The target was a protein of the polyketide cyclase / dehydrase and lipid transport family from Actinomycetes.

Target sequence: MPLVVRTISLPVPAARAWDLIGDFAAVDRWMPGIDRLELRGGPPGTPEVERVVHSGGMEFVERLVAVDDAAMRMVYSMPDPPFPIAGHQATLAVTADPGGGCTVSWSARFEADDGVVEAVDEQMGTGAFQVGLDALAKWFDRAGRTS

Starting antibody Fv, numbered sequentially along each chain: VH: QVQLQQSGPGLVKPSGTLSLTCAVSGASSNEYIRVSWVRQSPGRGLEWIGGIDTNEFDFYSPSLKSRVTMSVDQPKNQFSLHLTSVTAADTAVYYCARDRDTNLYWGQGTLVTVSS VL: DIQLTQSPSSLSVSVGDRVTITCRASQAILGFLAWYQQKPGKAPKLLLYAASKLQSGVPSRFSGSGSGTDFTLTISSLQPEDFATYYCQHNNARVFFGGGTKVEIK

The two are predicted to dock like this:
Amino acid sequence: MPLVVRTISLPVPAARAWDLIGDFAAVDRWMPGIDRLELRGGPPGTPEVERVVHSGGMEFVERLVAVDDAAMRMVYSMPDPPFPIAGHQATLAVTADPGGGCTVSWSARFEADDGVVEAVDEQMGTGAFQVGLDALAKWFDRAGRTS
Amino acid sequence: QVQLQQSGPGLVKPSGTLSLTCAVSGASSNEYIRVSWVRQSPGRGLEWIGGIDTNEFDFYSPSLKSRVTMSVDQPKNQFSLHLTSVTAADTAVYYCARDRDTNLYWGQGTLVTVSS
Amino acid sequence: DIQLTQSPSSLSVSVGDRVTITCRASQAILGFLAWYQQKPGKAPKLLLYAASKLQSGVPSRFSGSGSGTDFTLTISSLQPEDFATYYCQHNNARVFFGGGTKVEIK
Repeated sequence: MPLVVRTISLPVPAARAWDLIGDFAAVDRWMPGIDRLELRGGPPGTPEVERVVHSGGMEFVERLVAVDDAAMRMVYSMPDPPFPIAGHQATLAVTADPGGGCTVSWSARFEADDGVVEAVDEQMGTGAFQVGLDALAKWFDRAGRTS
Repeated sequence: QVQLQQSGPGLVKPSGTLSLTCAVSGASSNEYIRVSWVRQSPGRGLEWIGGIDTNEFDFYSPSLKSRVTMSVDQPKNQFSLHLTSVTAADTAVYYCARDRDTNLYWGQGTLVTVSS
Repeated sequence: DIQLTQSPSSLSVSVGDRVTITCRASQAILGFLAWYQQKPGKAPKLLLYAASKLQSGVPSRFSGSGSGTDFTLTISSLQPEDFATYYCQHNNARVFFGGGTKVEIK
């Protein structure tokens, strides 16, 4: 079963990172490259609310499966992905590091043909997950510079 | 309608710094904007240099990142490119382009010649 | 890095011809592919995005197709204003361009 994973270490407490990224309905606050974000299907932050992410002329419908603020972990899926993949489930999580920083992990599992797996790793892993995680590092670096 | 207006010197001495500005008009001062810089040598293809957005998230071509910096003045929607230690190989037409939905919407271009 | 290889590098064609330009990616692309037209002394202009979607104001004689590694720009009946150089582009955090295809009058 294919797995795409990206991680980053941040020099801030885990709870501070989660305060920014743990709001499913506000992903455009920190994730670059979102042209438009729409919410449907329920109150923000509750399963099974959907966020409709518009990017690159494509529409990504993402459904919140679970959020656990105590564990700093959320799970979402794409019920009708614009990629030839099935059974998609993604996890965004924050773990406290020894010494006071944190690690953010963004991952997805899915079923796809082998050639599609490489393309998903490039576009979802590099183009979305890594871009978003790098943006978090700049967010907290920028906050340190302007304080 | 968003428009891009480029400015900056067209002649730069070798070892100097190429500096260009791209003013984005027709957008509000609080609007999220992402700009890419692309260059084109005479008779050659297009080469992406890097990009920056109004949140100061920046990213660079790996081949140029050691010599390139970018900045944005958010209230004015002015985006700047700096390329250091230039040589004749950096002579090109330089474009800024709004990067929206992964598509580029190009400014008019600025020819920059690196010559003594 | 993803490499985009366009073919042919140039074409000699007549008004009214059907023109086909290909763009091959070094690895599969999931729909983030655009096509640009550039005339001498002008900036590139967006024609198609998301492999097949037509930009506003672009004539319907332009169409795009393809998936995975192989993408095609088609001009169904070439007009005099279509003599230009055409570029494909992939944008996924970093931007990659094809080498261009020059469409010239025969």

All structures and binding changes described here were computed, not measured.

## Variant 1: light-chain Leu30

With histidine in place of light-chain Leu30, the antibody was predicted to bind far more weakly. The leucine, in CDR-L1, had rested against target Phe83, Ala119, Val120 and Gln123. The polar imidazole probably suited this largely hydrophobic patch poorly, although the variant could not be placed reliably enough to show new contacts.

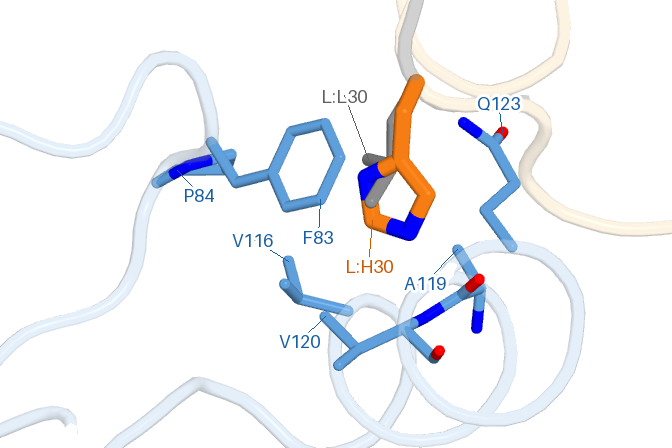
Histidine (orange) in place of light-chain Leu30 (gray), overlaid on the parent's pose, with target residues including Phe83, Ala119, Val120 and Gln123 in blue. In every panel, a dashed line is a polar contact in that particular model; the text counts only contacts that most of the models share.

## Variant 2: light-chain Asn92

Phenylalanine in place of light-chain Asn92 left predicted binding about the same and was not kept. The CDR-L3 asparagine had hydrogen-bonded to the backbone of target Glu122 and touched Gln123. The ring gave up that bond but lay against target Gln123, Gly127 and Ala128, so broader packing may have offset the loss.

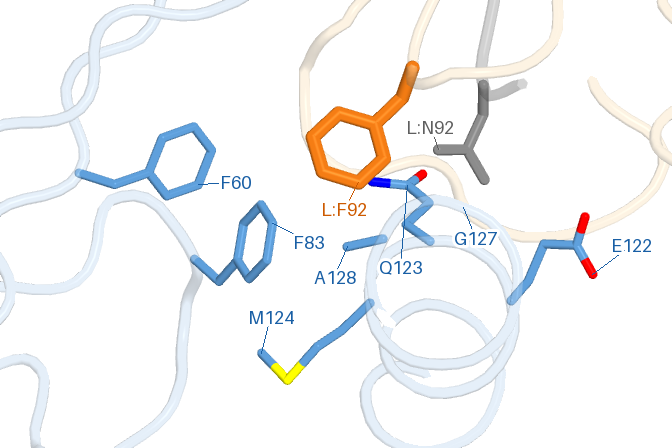
Phenylalanine in place of light-chain Asn92, near target Glu122, Gln123, Gly127 and Ala128.

## Variant 3: light-chain Asn92

A variant with leucine in place of light-chain Asn92 was predicted to bind more weakly. Like phenylalanine, leucine lost the bond to target Glu122 and touched Gln123 and Gly127, but it did not reach Ala128. Its smaller surface perhaps offered too little compensation.

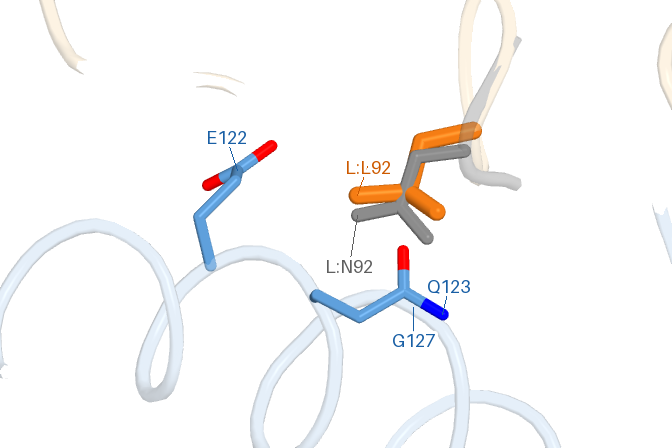
Leucine in place of light-chain Asn92, beside target Glu122, Gln123 and Gly127.

## Variant 4: light-chain Ala93

Tyrosine in place of light-chain Ala93 gave a design predicted to bind more tightly, which became the parent. Alanine at this CDR-L3 position had only grazed target Gly127 and Val131. Tyrosine covered target Pro32, Gly33 and Val131 and hydrogen-bonded to the Gly33 backbone, while heavy-chain Tyr32 also met Gly33. Filling this space apparently outweighed losses elsewhere, including the bond from light-chain Lys53 to target Gly57.

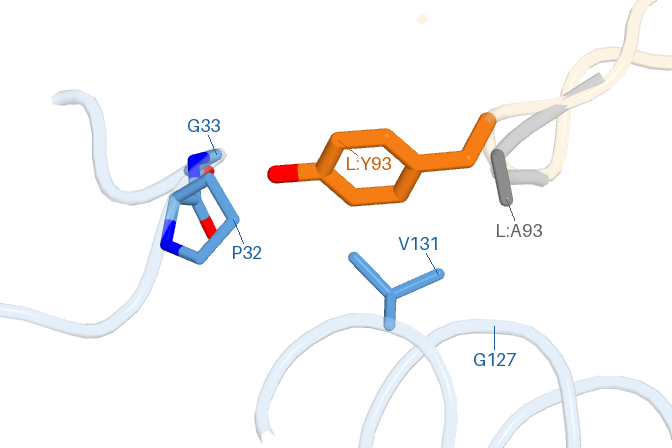
Tyrosine in place of light-chain Ala93, with target Pro32, Gly33, Gly127 and Val131.

## Variant 5: light-chain Tyr93

Predicted binding was far weaker with leucine in place of light-chain Tyr93. Leucine still touched target Val131 but lost Pro32 and Gly33, and heavy-chain Tyr32 also left Gly33. Hydrophobicity alone seemed insufficient without tyrosine's reach, ring or hydroxyl.

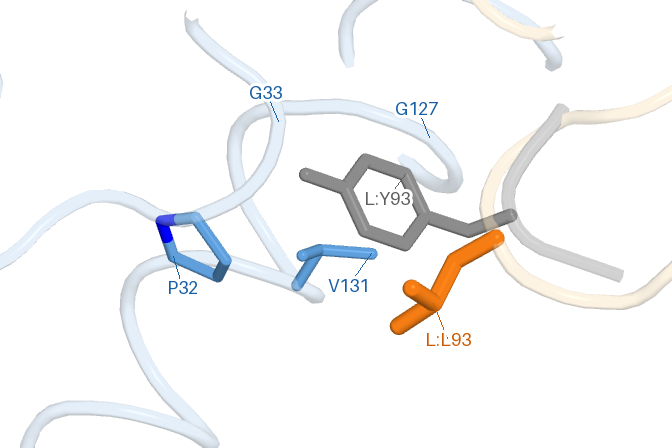
Leucine in place of light-chain Tyr93, with target Pro32, Gly33, Gly127 and Val131.

## Variant 6: heavy-chain Asn55

With glutamine in place of heavy-chain Asn55, the design was predicted to bind more tightly, and the mutation was carried forward. This CDR-H2 residue had bonded through its own backbone to target Arg142. Glutamine instead bonded to the backbone of target Gly33, plausibly because its extra methylene extended the amide's reach. Light-chain Ala28 and His90 also gained contacts with target Glu118 and Glu122, respectively.

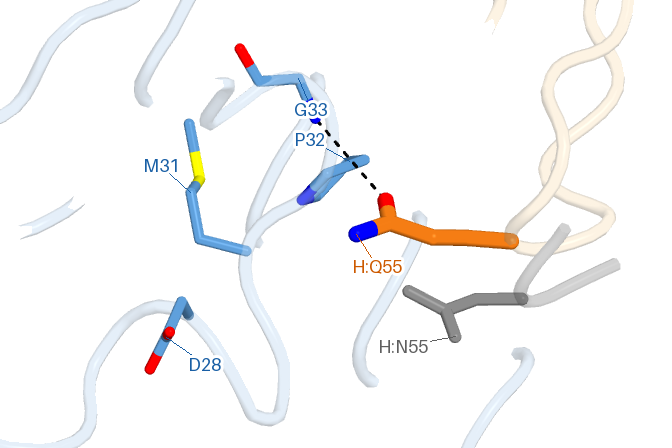
Glutamine in place of heavy-chain Asn55, near target Asp28, Met31, Pro32 and Gly33.

## Variant 7: light-chain Asn92

On this parent, leucine in place of light-chain Asn92 was predicted to make the antibody bind far more weakly. The asparagine had by now been hydrogen-bonding to the side chains of target Glu122 and Gln123 as well as the Glu122 backbone. Leucine could only rest against target Gln123 and Gly127. The antibody shifted and heavy-chain Gln55 lost its bond to target Gly33, suggesting that the amide had helped hold this particular pose.

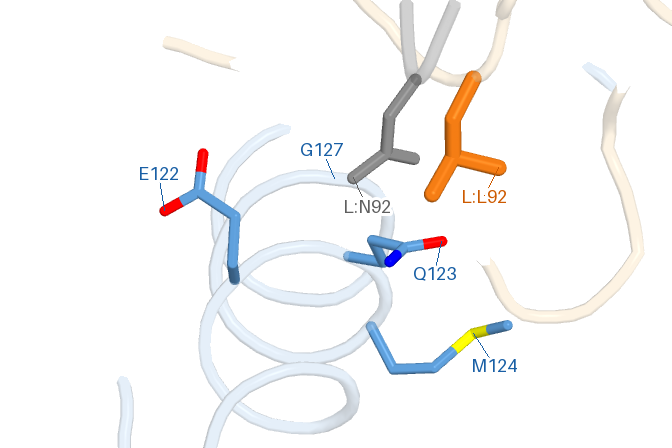
Leucine in place of light-chain Asn92, with target Glu122, Gln123, Met124 and Gly127.

## Variant 8: light-chain Tyr93

The variant carrying valine in place of light-chain Tyr93 was predicted to bind much more weakly. In this background both side chains touched just target Val131, so their direct contacts did not explain the drop. The effect may have been indirect, since neighbouring light-chain Asn92 lost its hold on target Gln123, and light-chain Ala28 its bond to target Glu118.

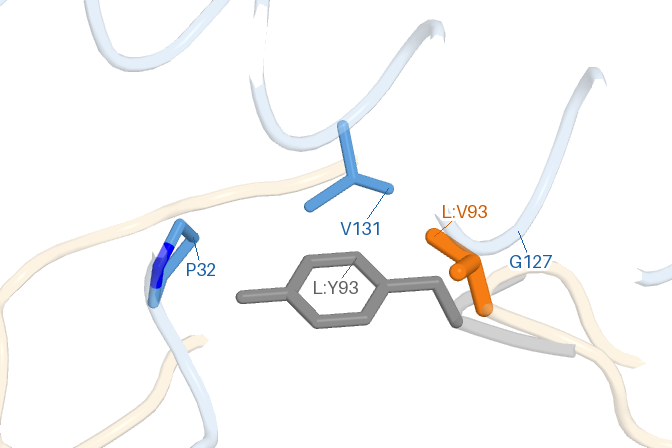
Valine in place of light-chain Tyr93, beside target Pro32, Gly127 and Val131.

## Variant 9: light-chain Asn92

Threonine in place of light-chain Asn92 greatly weakened predicted binding. Although polar, threonine is shorter and branched, and it merely brushed target Gln123, reproducing none of the bonds to Glu122 and Gln123. The pose moved, and heavy-chain contacts with target Gly33 and Lys138 were lost. A hydroxyl apparently could not stand in for the amide.

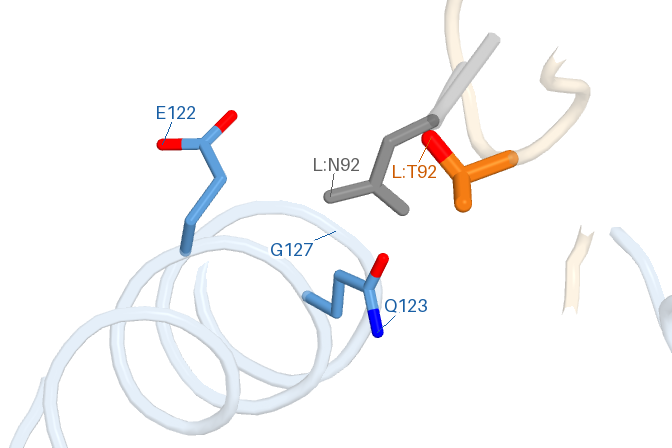
Threonine in place of light-chain Asn92, near target Glu122, Gln123 and Gly127.

## Variant 10: heavy-chain Asp58

With histidine in place of heavy-chain Asp58, the antibody was predicted to bind far more weakly. The CDR-H2 aspartate had held target Lys138 through a salt bridge and a backbone hydrogen bond. Removing the negative charge was a plausible cause, but no dependable structure of the complex emerged to support this.

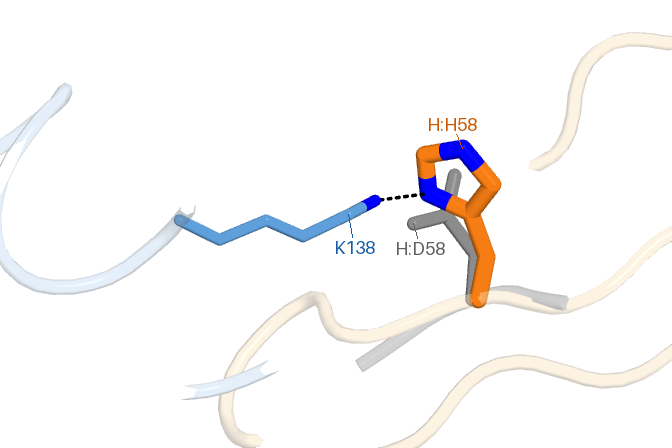
Histidine in place of heavy-chain Asp58, with target Lys138.

## Variant 11: light-chain Tyr93

Proline in place of light-chain Tyr93 led to much weaker predicted binding. As with valine, contact with target Val131 survived, while light-chain Asn92 and Ala28 lost their bonds to target Gln123 and Glu118. Proline restricts the backbone, but the similar results with leucine and valine pointed more toward the missing tyrosine side chain.

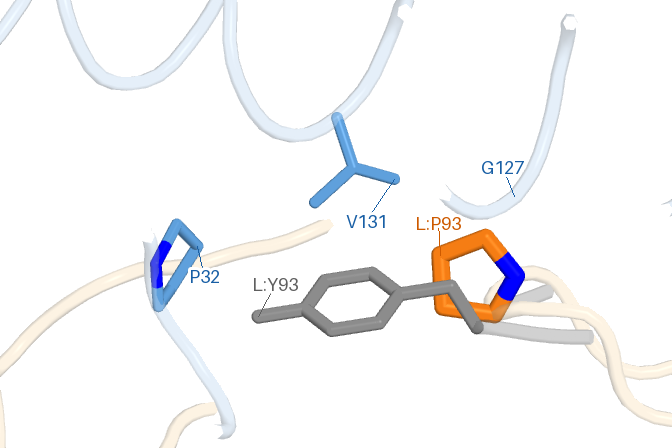
Proline in place of light-chain Tyr93, near target Pro32, Gly127 and Val131.

## Variant 12: heavy-chain Tyr32 and Phe57

Arginine in place of heavy-chain Tyr32, together with glutamine in place of heavy-chain Phe57, left predicted binding essentially unchanged, and the parent was retained. The CDR-H1 arginine touched target Pro32 instead of Gly33. In CDR-H2, glutamine traded the ring's packing against target Pro32 and Val131 for a bond to the Val131 backbone, keeping Ala135. The antibody shifted and lost the salt bridge from heavy-chain Asp58 to target Lys138, so gains and losses may have cancelled.

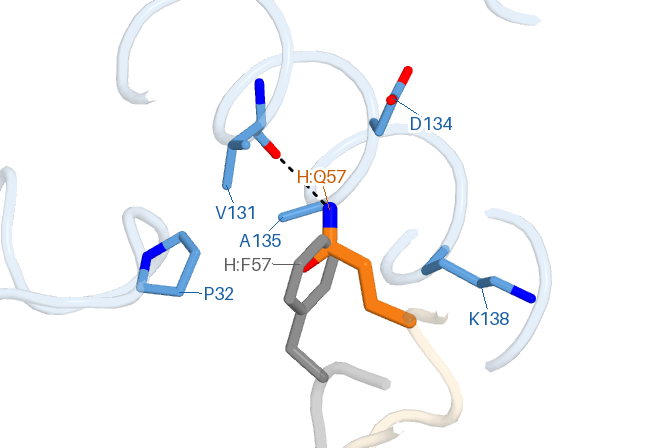
Glutamine in place of heavy-chain Phe57, with target Pro32, Val131, Asp134, Ala135 and Lys138.

## Variant 13: heavy-chain Leu104

Glutamate in place of heavy-chain Leu104 produced a variant predicted to bind more tightly, and it became the parent. Neither residue at this CDR-H3 position touched the target consistently, so direct contacts offered no explanation. The antibody settled differently, with the backbones of light-chain Ala28 and Leu30 bonding to target Gln123 and heavy-chain Gln55 releasing target Gly33. The benefit may have come from this repositioning.

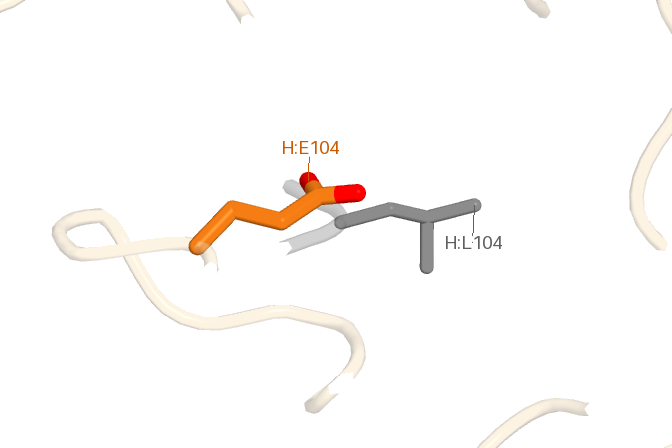
Glutamate in place of heavy-chain Leu104, with the earlier antibody overlaid on the new pose and no target residue near enough to draw.

## Variant 14: light-chain Phe32

With threonine in place of light-chain Phe32, the design was predicted to bind more weakly. The CDR-L1 ring had lain against target Gly56, Met58 and Phe60, whereas threonine touched and hydrogen-bonded to target Gln123. New light-chain bonds to target Glu122 also formed, but these polar gains seemingly did not repay the lost hydrophobic packing.

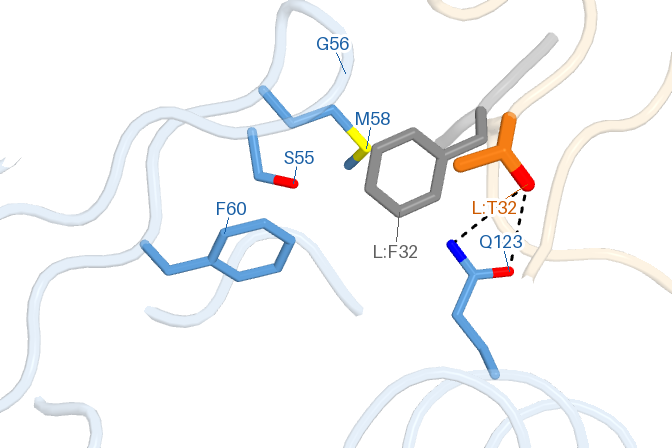
Threonine in place of light-chain Phe32, near target Gly56, Met58, Phe60 and Gln123.

## Variant 15: heavy-chain Asp53 and Arg100

A variant combining serine in place of heavy-chain Asp53 with leucine in place of heavy-chain Arg100 was predicted to bind far more weakly. The original residues, in CDR-H2 and CDR-H3, had only skimmed target Pro32 and Asp35, and their replacements made no lasting contact. Heavy-chain Phe57, however, lost target Val131 and Asp134. Either charged residue may have supported the loops, but their effects could not be separated.

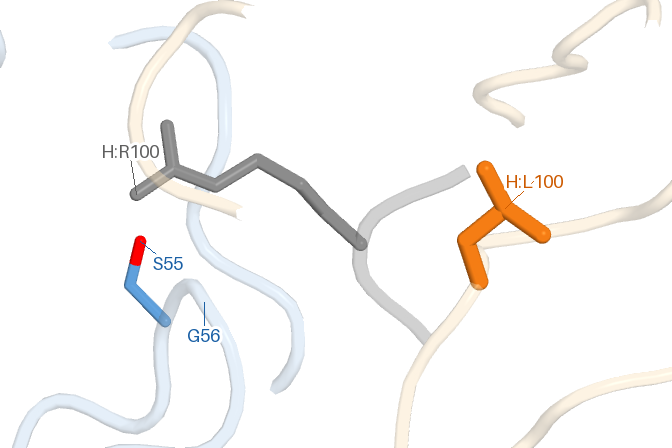
Leucine in place of heavy-chain Arg100, with target Ser55 and Gly56.

## Variant 16: heavy-chain Phe59 and light-chain Tyr49

Leucine in place of heavy-chain Phe59 and asparagine in place of light-chain Tyr49 together tightened predicted binding, and both were kept. The CDR-H2 leucine gave up phenylalanine's contact with target Val131. The framework asparagine stayed against target Gly57 and added a bond to the Gly56 backbone, a reasonable partner for an amide because glycine leaves its backbone accessible. Light-chain Ala50 also met target Gly57. Neither mutation could be credited alone.

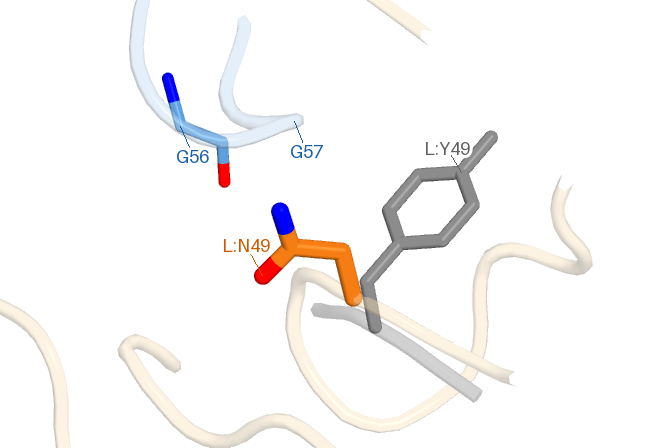
Asparagine in place of light-chain Tyr49, beside target Gly56 and Gly57.

## Variant 17: heavy-chain Gln55 and light-chain Asn92

With asparagine in place of heavy-chain Gln55 and leucine in place of light-chain Asn92, predicted binding hardly changed, and the parent stood. The shorter amide lost a bond to the backbone of target Arg29. Leucine lost a bond to the target Gln123 backbone but lay against Glu122, Gln123 and Gly127. This pose may have depended less on light-chain Asn92 than earlier ones, though the paired mutation left that uncertain.

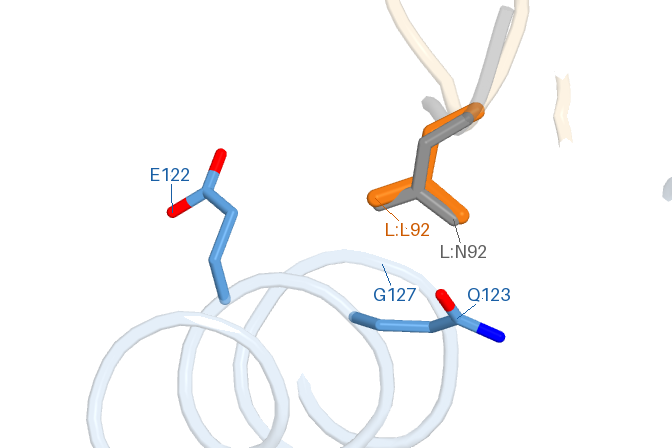
Leucine in place of light-chain Asn92, near target Glu122, Gln123 and Gly127.

## The best design and what the predictions favored

Variant 16 was the best overall and was predicted to bind far more tightly than the starting antibody. It had acquired heavy-chain Gln55, Leu59 and Glu104 and light-chain Asn49 and Tyr93.

Final sequence: VH: QVQLQQSGPGLVKPSGTLSLTCAVSGASSNEYIRVSWVRQSPGRGLEWIGGIDTQEFDLYSPSLKSRVTMSVDQPKNQFSLHLTSVTAADTAVYYCARDRDTNEYWGQGTLVTVSS VL: DIQLTQSPSSLSVSVGDRVTITCRASQAILGFLAWYQQKPGKAPKLLLNAASKLQSGVPSRFSGSGSGTDFTLTISSLQPEDFATYYCQHNNYRVFFGGGTKVEIK

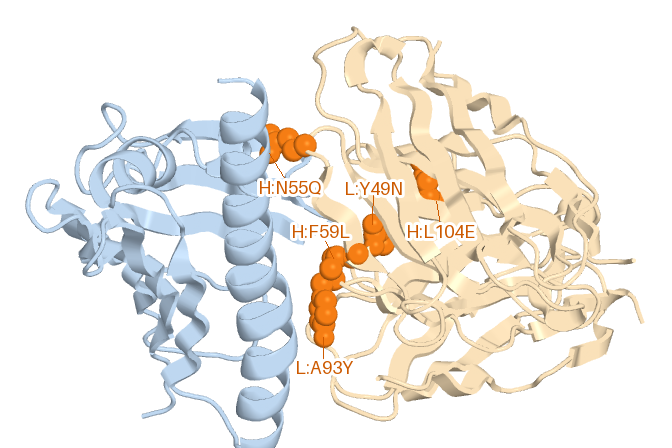
The final complex, with the target in pale blue, the antibody in pale orange and side chains that differ from the start as orange spheres.

The predictions favored hydrophobic side chains in CDR-L1, with light-chain Leu30 against target Phe83, Ala119 and Val120, and light-chain Phe32 against target Met58, Phe60 and Phe83. At light-chain position 93 they preferred tyrosine, which ended up bonded to target Glu122 and lying along Thr126, Gly127 and Val131. Amides suited the target's accessible backbone: light-chain Asn92 at target Gln123, heavy-chain Gln55 at target Arg29 and, though never tested alone, light-chain Asn49 at target Gly56.

Heavy-chain Phe57 covered target Pro32, Val131, Asp134 and Ala135, although glutamine was tolerated there in a paired mutation. Acidic heavy-chain residues met basic ones, Glu56 with target Arg142 and Arg145, and Asp101 with target Arg36, but neither was varied. Heavy-chain Asp58 and Glu104 were favored despite lacking steady contacts in the final complex.

The predictions argued against polar replacements at light-chain positions 30 and 32, aliphatic residues or proline at light-chain position 93, and replacing heavy-chain Asp53 and Arg100 together. At light-chain position 92, phenylalanine was tolerated early, threonine was costly and leucine was costly whenever tried alone, leaving asparagine the safest choice.